Side-chain swaps in a minibinder against a protein-disulfide reductase

The site on this eukaryotic protein-disulfide reductase posed a mixed chemical problem. It combined a nonpolar patch of tryptophan, cysteine and prolines with loops that offered backbone hydrogen bonds, and it was lined with lysines and arginines. A binder had to cover the greasy surface while accommodating the polar groups and positive charges beside it. All structures and binding effects described here were computed, not measured.

Target sequence: MSIVDLLGTSLKSKAGDVETATALKGKAVVALYFSAHWCPPCRGFTPVLADKYKALVGDGKAFEVVFVSSDKDEASFDEYYAEQPWLALPFGSRDVKAALSKKYKVSGIPSLVLLDGDGAIITKDGRSAVMEGDFPSWASENIDRESS

Starting binder, a helical design of 71 residues: REWDEEDLSEEQRRYLEWYIEEMFEDEDISEEEELRFTREMLRNNRDFWRGIEEEEYDEMFKFIRRLYRRR

Modelled complex:
């Protein structure tokens, strides 16, 4: 199952709607961030994830985050997404959100599920990975092997 | 300890309302799986659930199930 099959064909970005395939092309790690603005532990984690995201992207790592909202309406989603620097699943994609939660057995929020560029799961415990700084670099190694 | 809604903060009650809707919407999960998810939820947000010790998680699960049955 491809990452487009998982997320749908369109995502929200800070620059408007983007095609999922184009936005995620070449990413080694795609993190699904299950979160909501009404959720106090989520509001505490979002700035931590944002700092890590900016550091990784600024370091040239092929890392992307897709916000998957549990907000109750689109206005709340828009308000919360305004605080986030990455991509988002469109709020209208409620069936996609439900399928992702079920597929990865999301037991609560905030939750971070790490996928590779093909949409295969790396870990459902991405909060720990972010807090400890244990992101893999295997995609760069694979590219070197394939190119050499 | 027997939990009551009045023992929880408004934010904790709001979280549980969401959790019950999210978890129990999928009737394919077993009670054993519900308990496992609940333990994970409480453990992963320990600061938010301060005042609920790990020894109390099973009783908190019973309380959550009572809230669900009331719906």
């Amino acid at each position: 199952m491809s990452i487009v099959d998982l997320l749908g064909t369109s995502l929200k970005s800070k620059a408007g709607d983007v095609e999922t395939a184009t936005a995620l092309k070449g990413k080694a790690v795609v993190a699904l961030y299950f979160s909501a603005h009404w959720c106090p532990p989520c509001r505490g984690f979002t700035p931590v994830l944002a700092d890590k995201y900016k550091a990784l992207v600024g370091d040239g790592k092929a890392f992307e985050v897709v916000f998957v909202s549990s907000d109750k309406d689109e206005a709340s989603f828009d308000e919360y997404y305004a605080e986030q620097p990455w991509l988002a699943l469109p709020f209208g994609s409620r069936d996609v959100k439900a399928a992702l939660s079920k597929k990865y057995k999301v037991s609560g929020i905030p939750s971070l599920v790490l996928l590779d560029g093909d949409g295969a799961i790396i870990t459902k415990d991405g909060r720990s990975a972010v807090m400890e700084g244990d992101f893999p670099s295997w995609a760069s190694e694979n590219i070197d092997r394939e190119s050499s | 300890r027997e939990w009551d809604e009045e023992d929880l903060s408004e934010e904790q009650r709001r979280y549980l309302e969401w959790y019950i809707e999210e978890m129990f919407e999928d009737e394919d999960i077993s009670e054993e799986e519900e308990l496992r998810f609940t333990r994970e939820m409480l453990r992963n947000n320990r600061d938010f659930w301060r005042g609920i010790e790990e020894e109390e998680y099973d009783e908190m699960f019973k309380f959550i199930r009572r809230l669900y049955r009331r719906r």

In the starting model, the binder's first helix lay along target W38, C39, P40, G108 and I109. Its second helix ran past target K105, S107 and K124, and the following loop reached target P40, P41 and R127. Each variant was made from the baseline, meaning the best design up to that point, and was compared with it.

The first swap was L8F, in a binder loop where the leucine made no lasting contact with the target. With phenylalanine there, the complex was predicted to be more stable, and this variant became the baseline. F8 also stayed clear of the target, and binder N45 lost its hydrogen bond to the backbone of target I109. The contacts did not explain the gain, though an effect within the binder itself was possible.

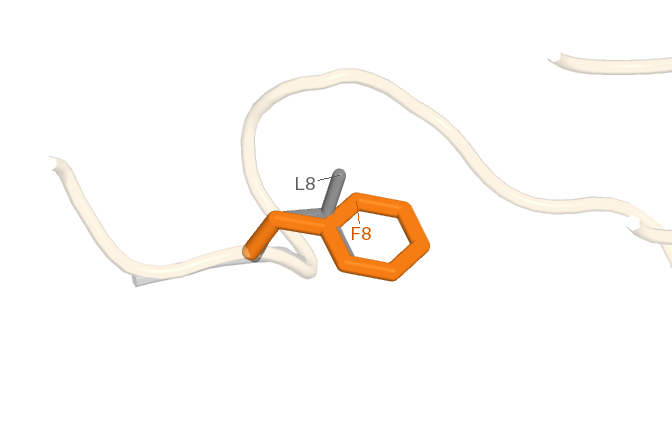
Close-up of L8F, with the old side chain in gray and the new one in orange; target residues, blue in these close-ups, are too distant to appear here. In every panel, a dashed line is a polar contact in that particular model; a bond that most other predictions lack is treated as absent in the text.

F37G removed a ring from the binder's second helix that had rested against target K105 and S107. The swap made no appreciable difference to predicted binding and was not kept. Glycine only grazed S107, but binder Y19 now leaned on that serine and binder M41 met target G108. These neighbors may have made up for the missing ring.

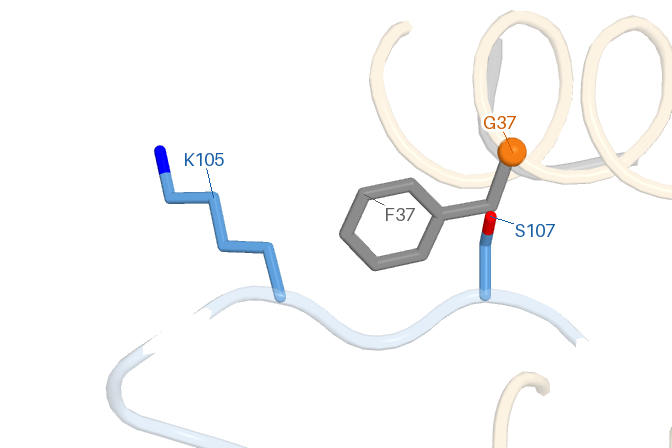
F37G on the binder, shown with target K105 and S107.

Y19H changed a tyrosine in the binder's first helix that only brushed target S107. The predicted effect on binding was unfavorable, so the tyrosine stayed. H19 formed a hydrogen bond to the backbone of S107, and binder N45 regained its bond to target I109. However, the salt bridges from binder D28 to target K102 and from binder E33 to target K105 both disappeared. In this setting, their combined loss may have outweighed the new hydrogen bonds.

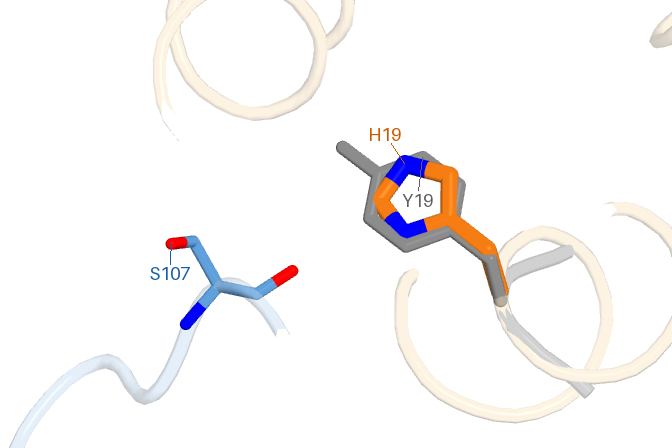
Y19H on the binder, shown with target S107.

D28E lengthened an acidic residue in a binder loop, where the aspartate formed a salt bridge with target K102. This variant was expected to keep about the same affinity, and the baseline stood. Glutamate made the same bridge. A loop and a flexible lysine could probably absorb an extra methylene without separating the charges.

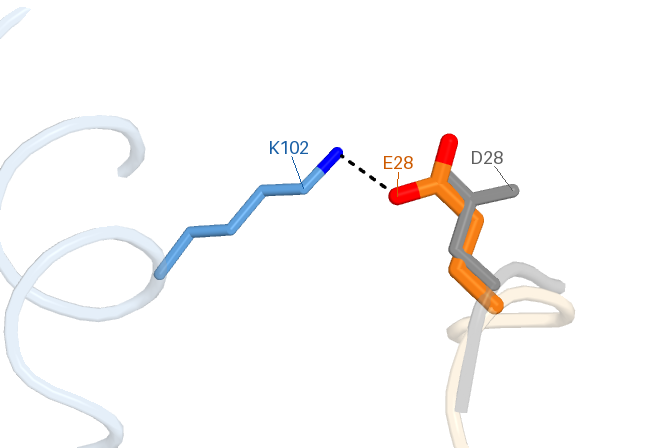
D28E on the binder, shown with target K102.

E11D shortened a glutamate in the binder's first helix that lay against target P40 and paired with target R43. Predicted affinity showed no real departure from the baseline, and the swap was set aside. Aspartate retained the proline contact but lost the salt bridge, while binder N45 recovered its hydrogen bond to the backbone of target I109. Either these changes offset each other or the bridge was worth little.

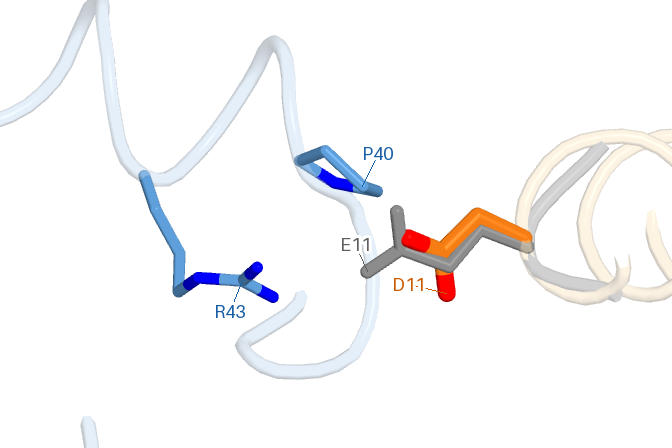
E11D on the binder, shown with target P40 and R43.

I64L altered the binder's third helix, where the isoleucine had no regular contact with the target. With leucine in its place, the modelled complex was about as stable as before, so I64 remained. L64 was also off the interface, and an exchange between similar hydrophobic residues probably disturbed little. The hydrogen bond from binder N45 to target I109 returned here too, without a detectable benefit.

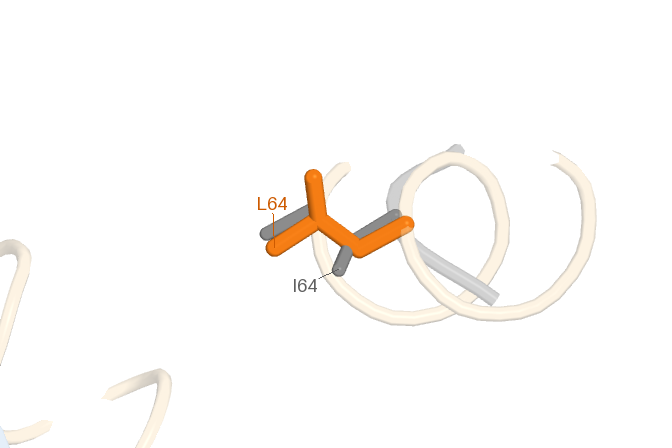
I64L on the binder, with no target residue near enough to be drawn.

D26N neutralized a binder loop aspartate that had only a glancing contact with target K102. The swap left computed binding essentially unchanged and was not adopted. Asparagine made no persistent contact with the target. Unlike nearby D28, binder D26 had not formed a salt bridge with the lysine, so there was probably little to lose.

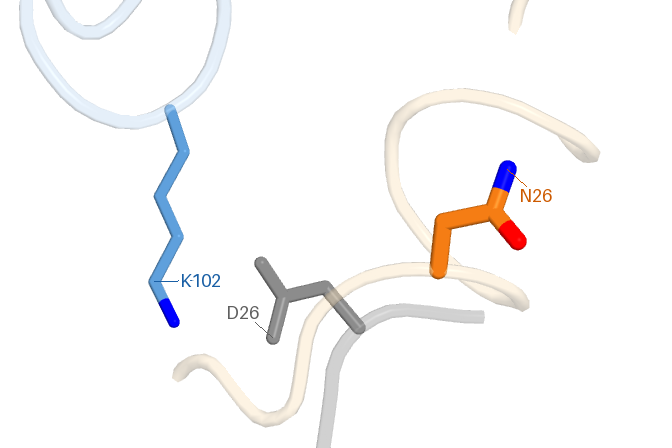
D26N on the binder, shown with target K102.

F37H put a smaller, polar ring in place of the binder phenylalanine that sat against target K105 and S107. The prediction for binding was unfavorable, and F37 was retained. Histidine touched the same residues, so the contacts alone did not account for the decline. Since glycine had been tolerated, lost bulk was an unlikely cause. The ring nitrogens may instead have been partly shielded from water without finding a partner.

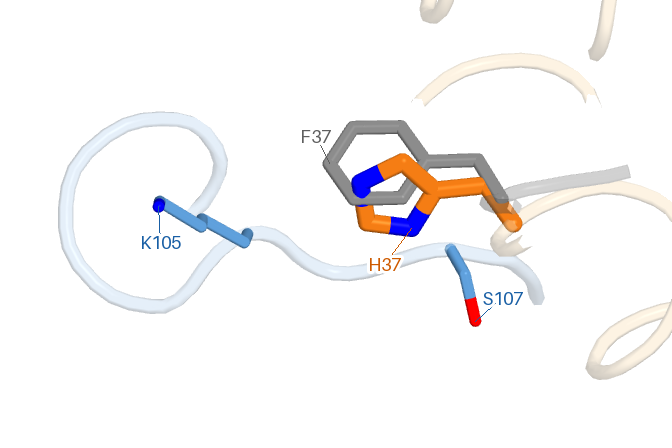
F37H on the binder, shown with target K105 and S107.

W18V replaced a tryptophan in the binder's first helix that spanned target W38, S70, G108 and I109. The variant was predicted to lose a great deal of affinity and was dropped. Valine still met W38 and now touched target K72, but it no longer reached S70, G108 or I109. The broad indole had apparently filled the space between these target loops, which a short, branched side chain could not do. Valine's weaker preference for helices may have added to the cost.

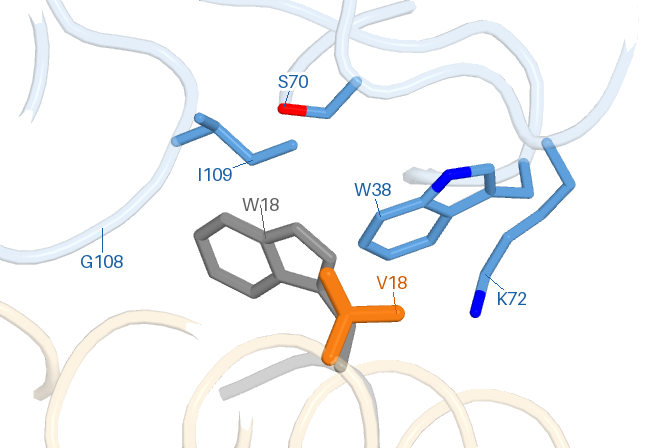
W18V on the binder, shown with target W38, S70, K72, G108 and I109.

Y15I changed the residue one turn earlier in the same binder helix. The tyrosine had nestled against target W38, C39 and I109 and formed a hydrogen bond to the I109 backbone. Predicted affinity fell far below the baseline, and the swap was rejected. The variant could not be placed reliably on the target, so no new contacts could be assigned. Tyrosine probably suited this spot by combining a flat ring for the nonpolar surface with a hydroxyl for the backbone. Isoleucine offered neither, and the swap did not separate their contributions.

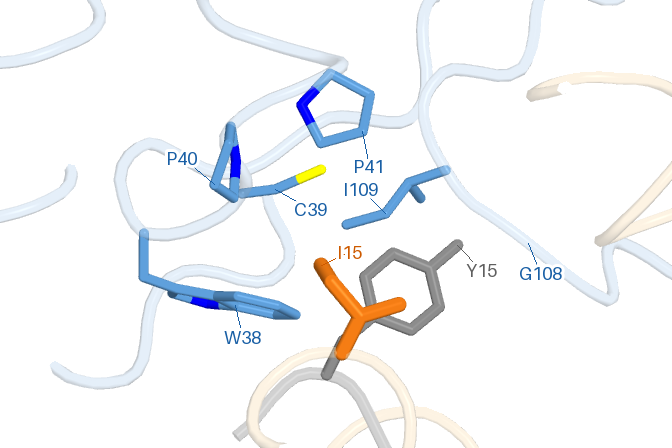
Y15I on the binder, shown with target W38, C39, P40, P41, G108 and I109.

M23I exchanged a methionine in the binder's first helix that lay against target S107. With isoleucine there, the complex was predicted to be more stable, and the baseline became L8F/M23I. I23 gave up the serine contact and only skimmed target V106, so added contact did not explain the improvement. A less flexible side chain might have cost less to order, or might have fitted the binder's own helices better.

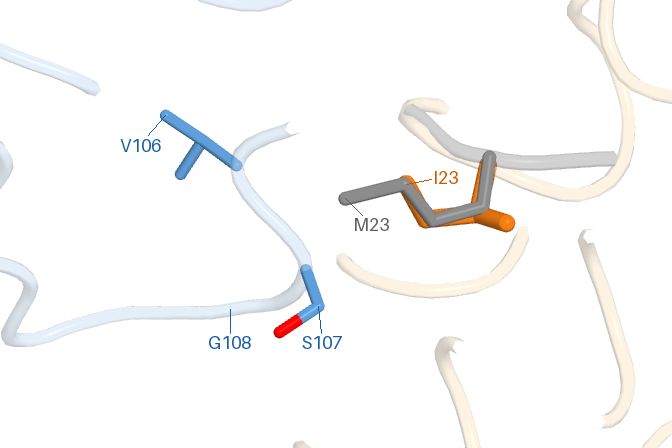
M23I on the binder, shown with target V106, S107 and G108.

Y19H was then tried on this baseline, where binder Y19 still had only slight contact with target S107. This time the swap made little difference to predicted binding, and it was not carried forward. Histidine merely brushed S107, without the earlier hydrogen bond. The bridge from binder E33 to target K105 was lost again, but the one from binder D28 to target K102 survived. That could explain the milder result, and it suggested that the effect of a swap depended on its surroundings.

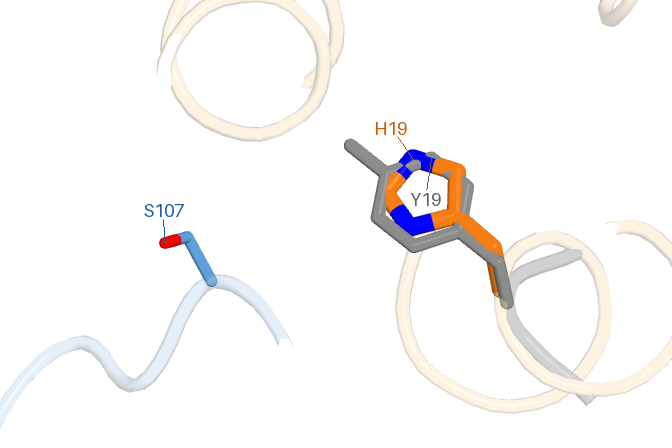
Y19H in the binder carrying I23, shown with target S107.

E11D was also repeated, with binder E11 still touching target P40 and paired with target R43. The predicted effect was again neutral, and the glutamate stayed. Aspartate kept the proline contact and lost the bridge, this time with no compensating hydrogen bond elsewhere. The pairing with R43 therefore seemed to contribute little, as is common for salt bridges exposed to water.

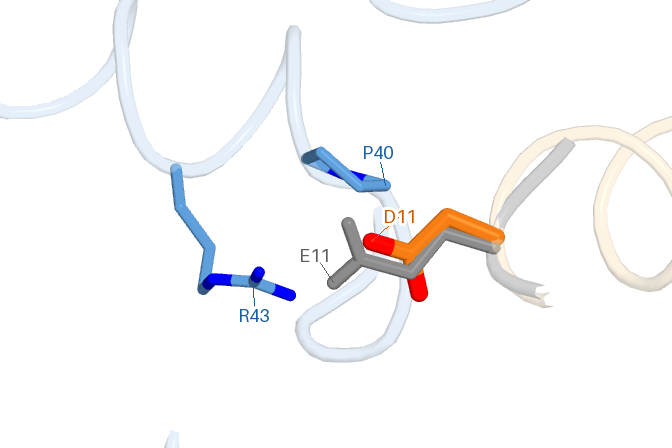
E11D in the binder carrying I23, shown with target P40 and R43.

F37Y added a hydroxyl to the binder ring lying on target K105 and S107. The variant was expected to hold roughly the affinity of the baseline, which was left unchanged. Tyrosine preserved both contacts and gained no hydrogen bond to the target. Its six-membered ring could presumably sit as phenylalanine had, with the hydroxyl left in water.

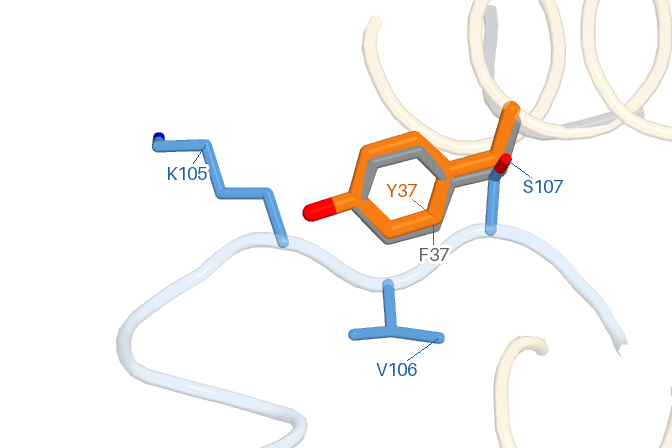
F37Y on the binder, shown with target K105, V106 and S107.

E22M replaced a glutamate in the binder's first helix that formed a salt bridge with target K97. Computed affinity declined from the baseline, so E22 was kept. Methionine settled against target S107, and the bridge was gone. A nonpolar contact with a small serine was apparently poor compensation for leaving the lysine without its partner. In the predictions, this charge pair seemed to matter more than the one at binder position 11.

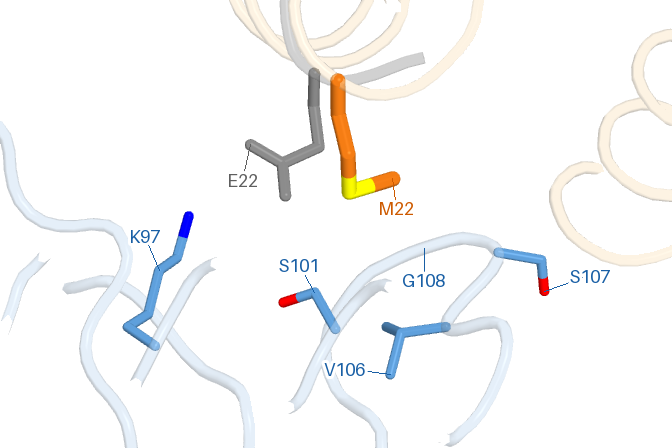
E22M on the binder, shown with target K97, S101, V106, S107 and G108.

R14K changed an arginine in the binder's first helix that rested on target W38 and came close to the like charge of target K72. With lysine there, the complex was predicted to be about as stable as before, and the swap was not taken up. K14 maintained the tryptophan contact and no longer sat close to K72. Either long side chain could evidently lie against the indole, and any repulsion relieved was probably small.

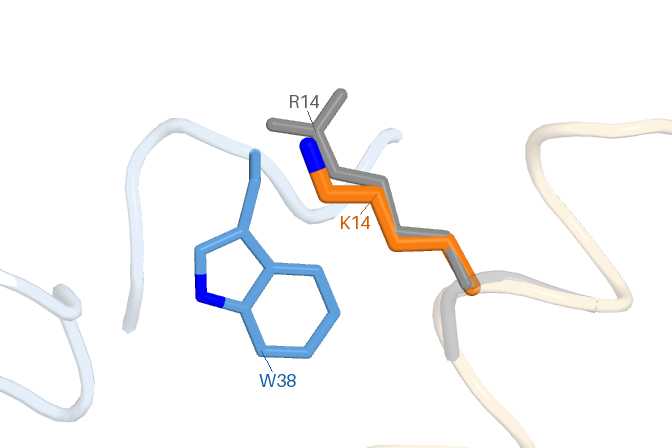
R14K on the binder, shown with target W38.

F37W enlarged the binder ring that contacted target K105 and S107. The swap made predicted binding weaker and was discarded. Tryptophan reached the same residues, but binder E40 lost its close packing against S107, which suggested crowding by the larger ring. Taken together, the variants at position 37 pointed to a spot that did not require a ring but was selective about which ring occupied it.

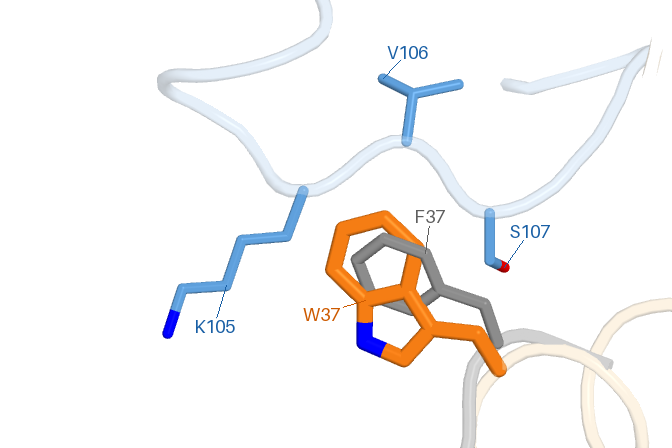
F37W on the binder, shown with target K105, V106 and S107.

F48S replaced a binder loop phenylalanine that covered target P40 and P41. The predicted effect on binding was strongly unfavorable, and the swap was not kept. Serine lost P40 and made only marginal contact with P41. Proline rings stack well against aromatic faces, and a small polar side chain probably left this nonpolar surface uncovered.

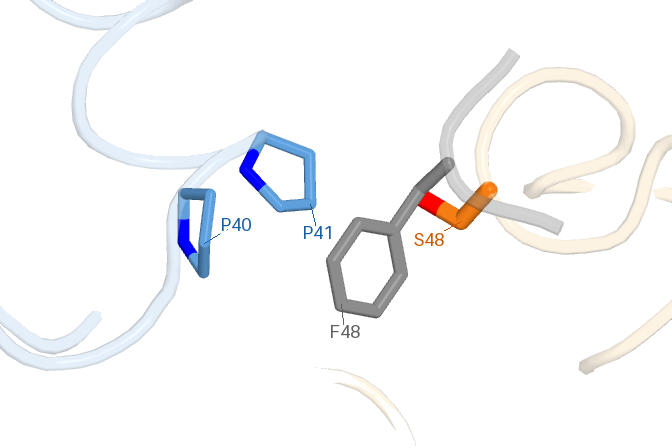
F48S on the binder, shown with target P40 and P41.

The best design overall was L8F/M23I. It was predicted to bind better than the starting design, and its interface was modelled with confidence. Neither retained side chain made substantial contact with the target.

Final binder sequence: REWDEEDFSEEQRRYLEWYIEEIFEDEDISEEEELRFTREMLRNNRDFWRGIEEEEYDEMFKFIRRLYRRR

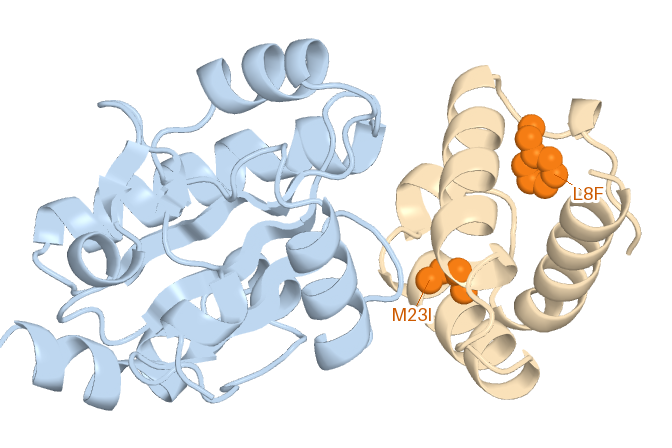
The whole final complex, with the target in pale blue, the binder in pale orange and the side chains that differ from the start, F8 and I23, as orange spheres.

For this target, the predictions favored an interface carried by aromatic side chains at binder positions 15, 18 and 48. Tyrosine at 15 covered target W38, C39 and I109 and bonded to the I109 backbone. Tryptophan at 18 reached from target W38 and S70 to G108 and I109, and phenylalanine at 48 capped target P40 and P41. The smaller, nonaromatic replacements tried at these positions caused the largest predicted losses.

Around those anchors, the predictions favored an acid at binder position 22 facing target K97. Either acid served at 28 opposite target K102, and the salt bridge from position 11 was dispensable. Binder E33, E40, N44 and N45 supplied further polar contacts to target K105, S107, K124 and R127, but were never swapped themselves. Position 14 accepted arginine or lysine, and position 37 accepted phenylalanine, tyrosine or glycine. Phenylalanine at 8 and isoleucine at 23 were preferred for reasons the contacts did not reveal. The models argued against shrinking the aromatic anchors, trading the acid at 22 for methionine, or placing histidine or tryptophan at 37, and histidine at 19 was neutral at best.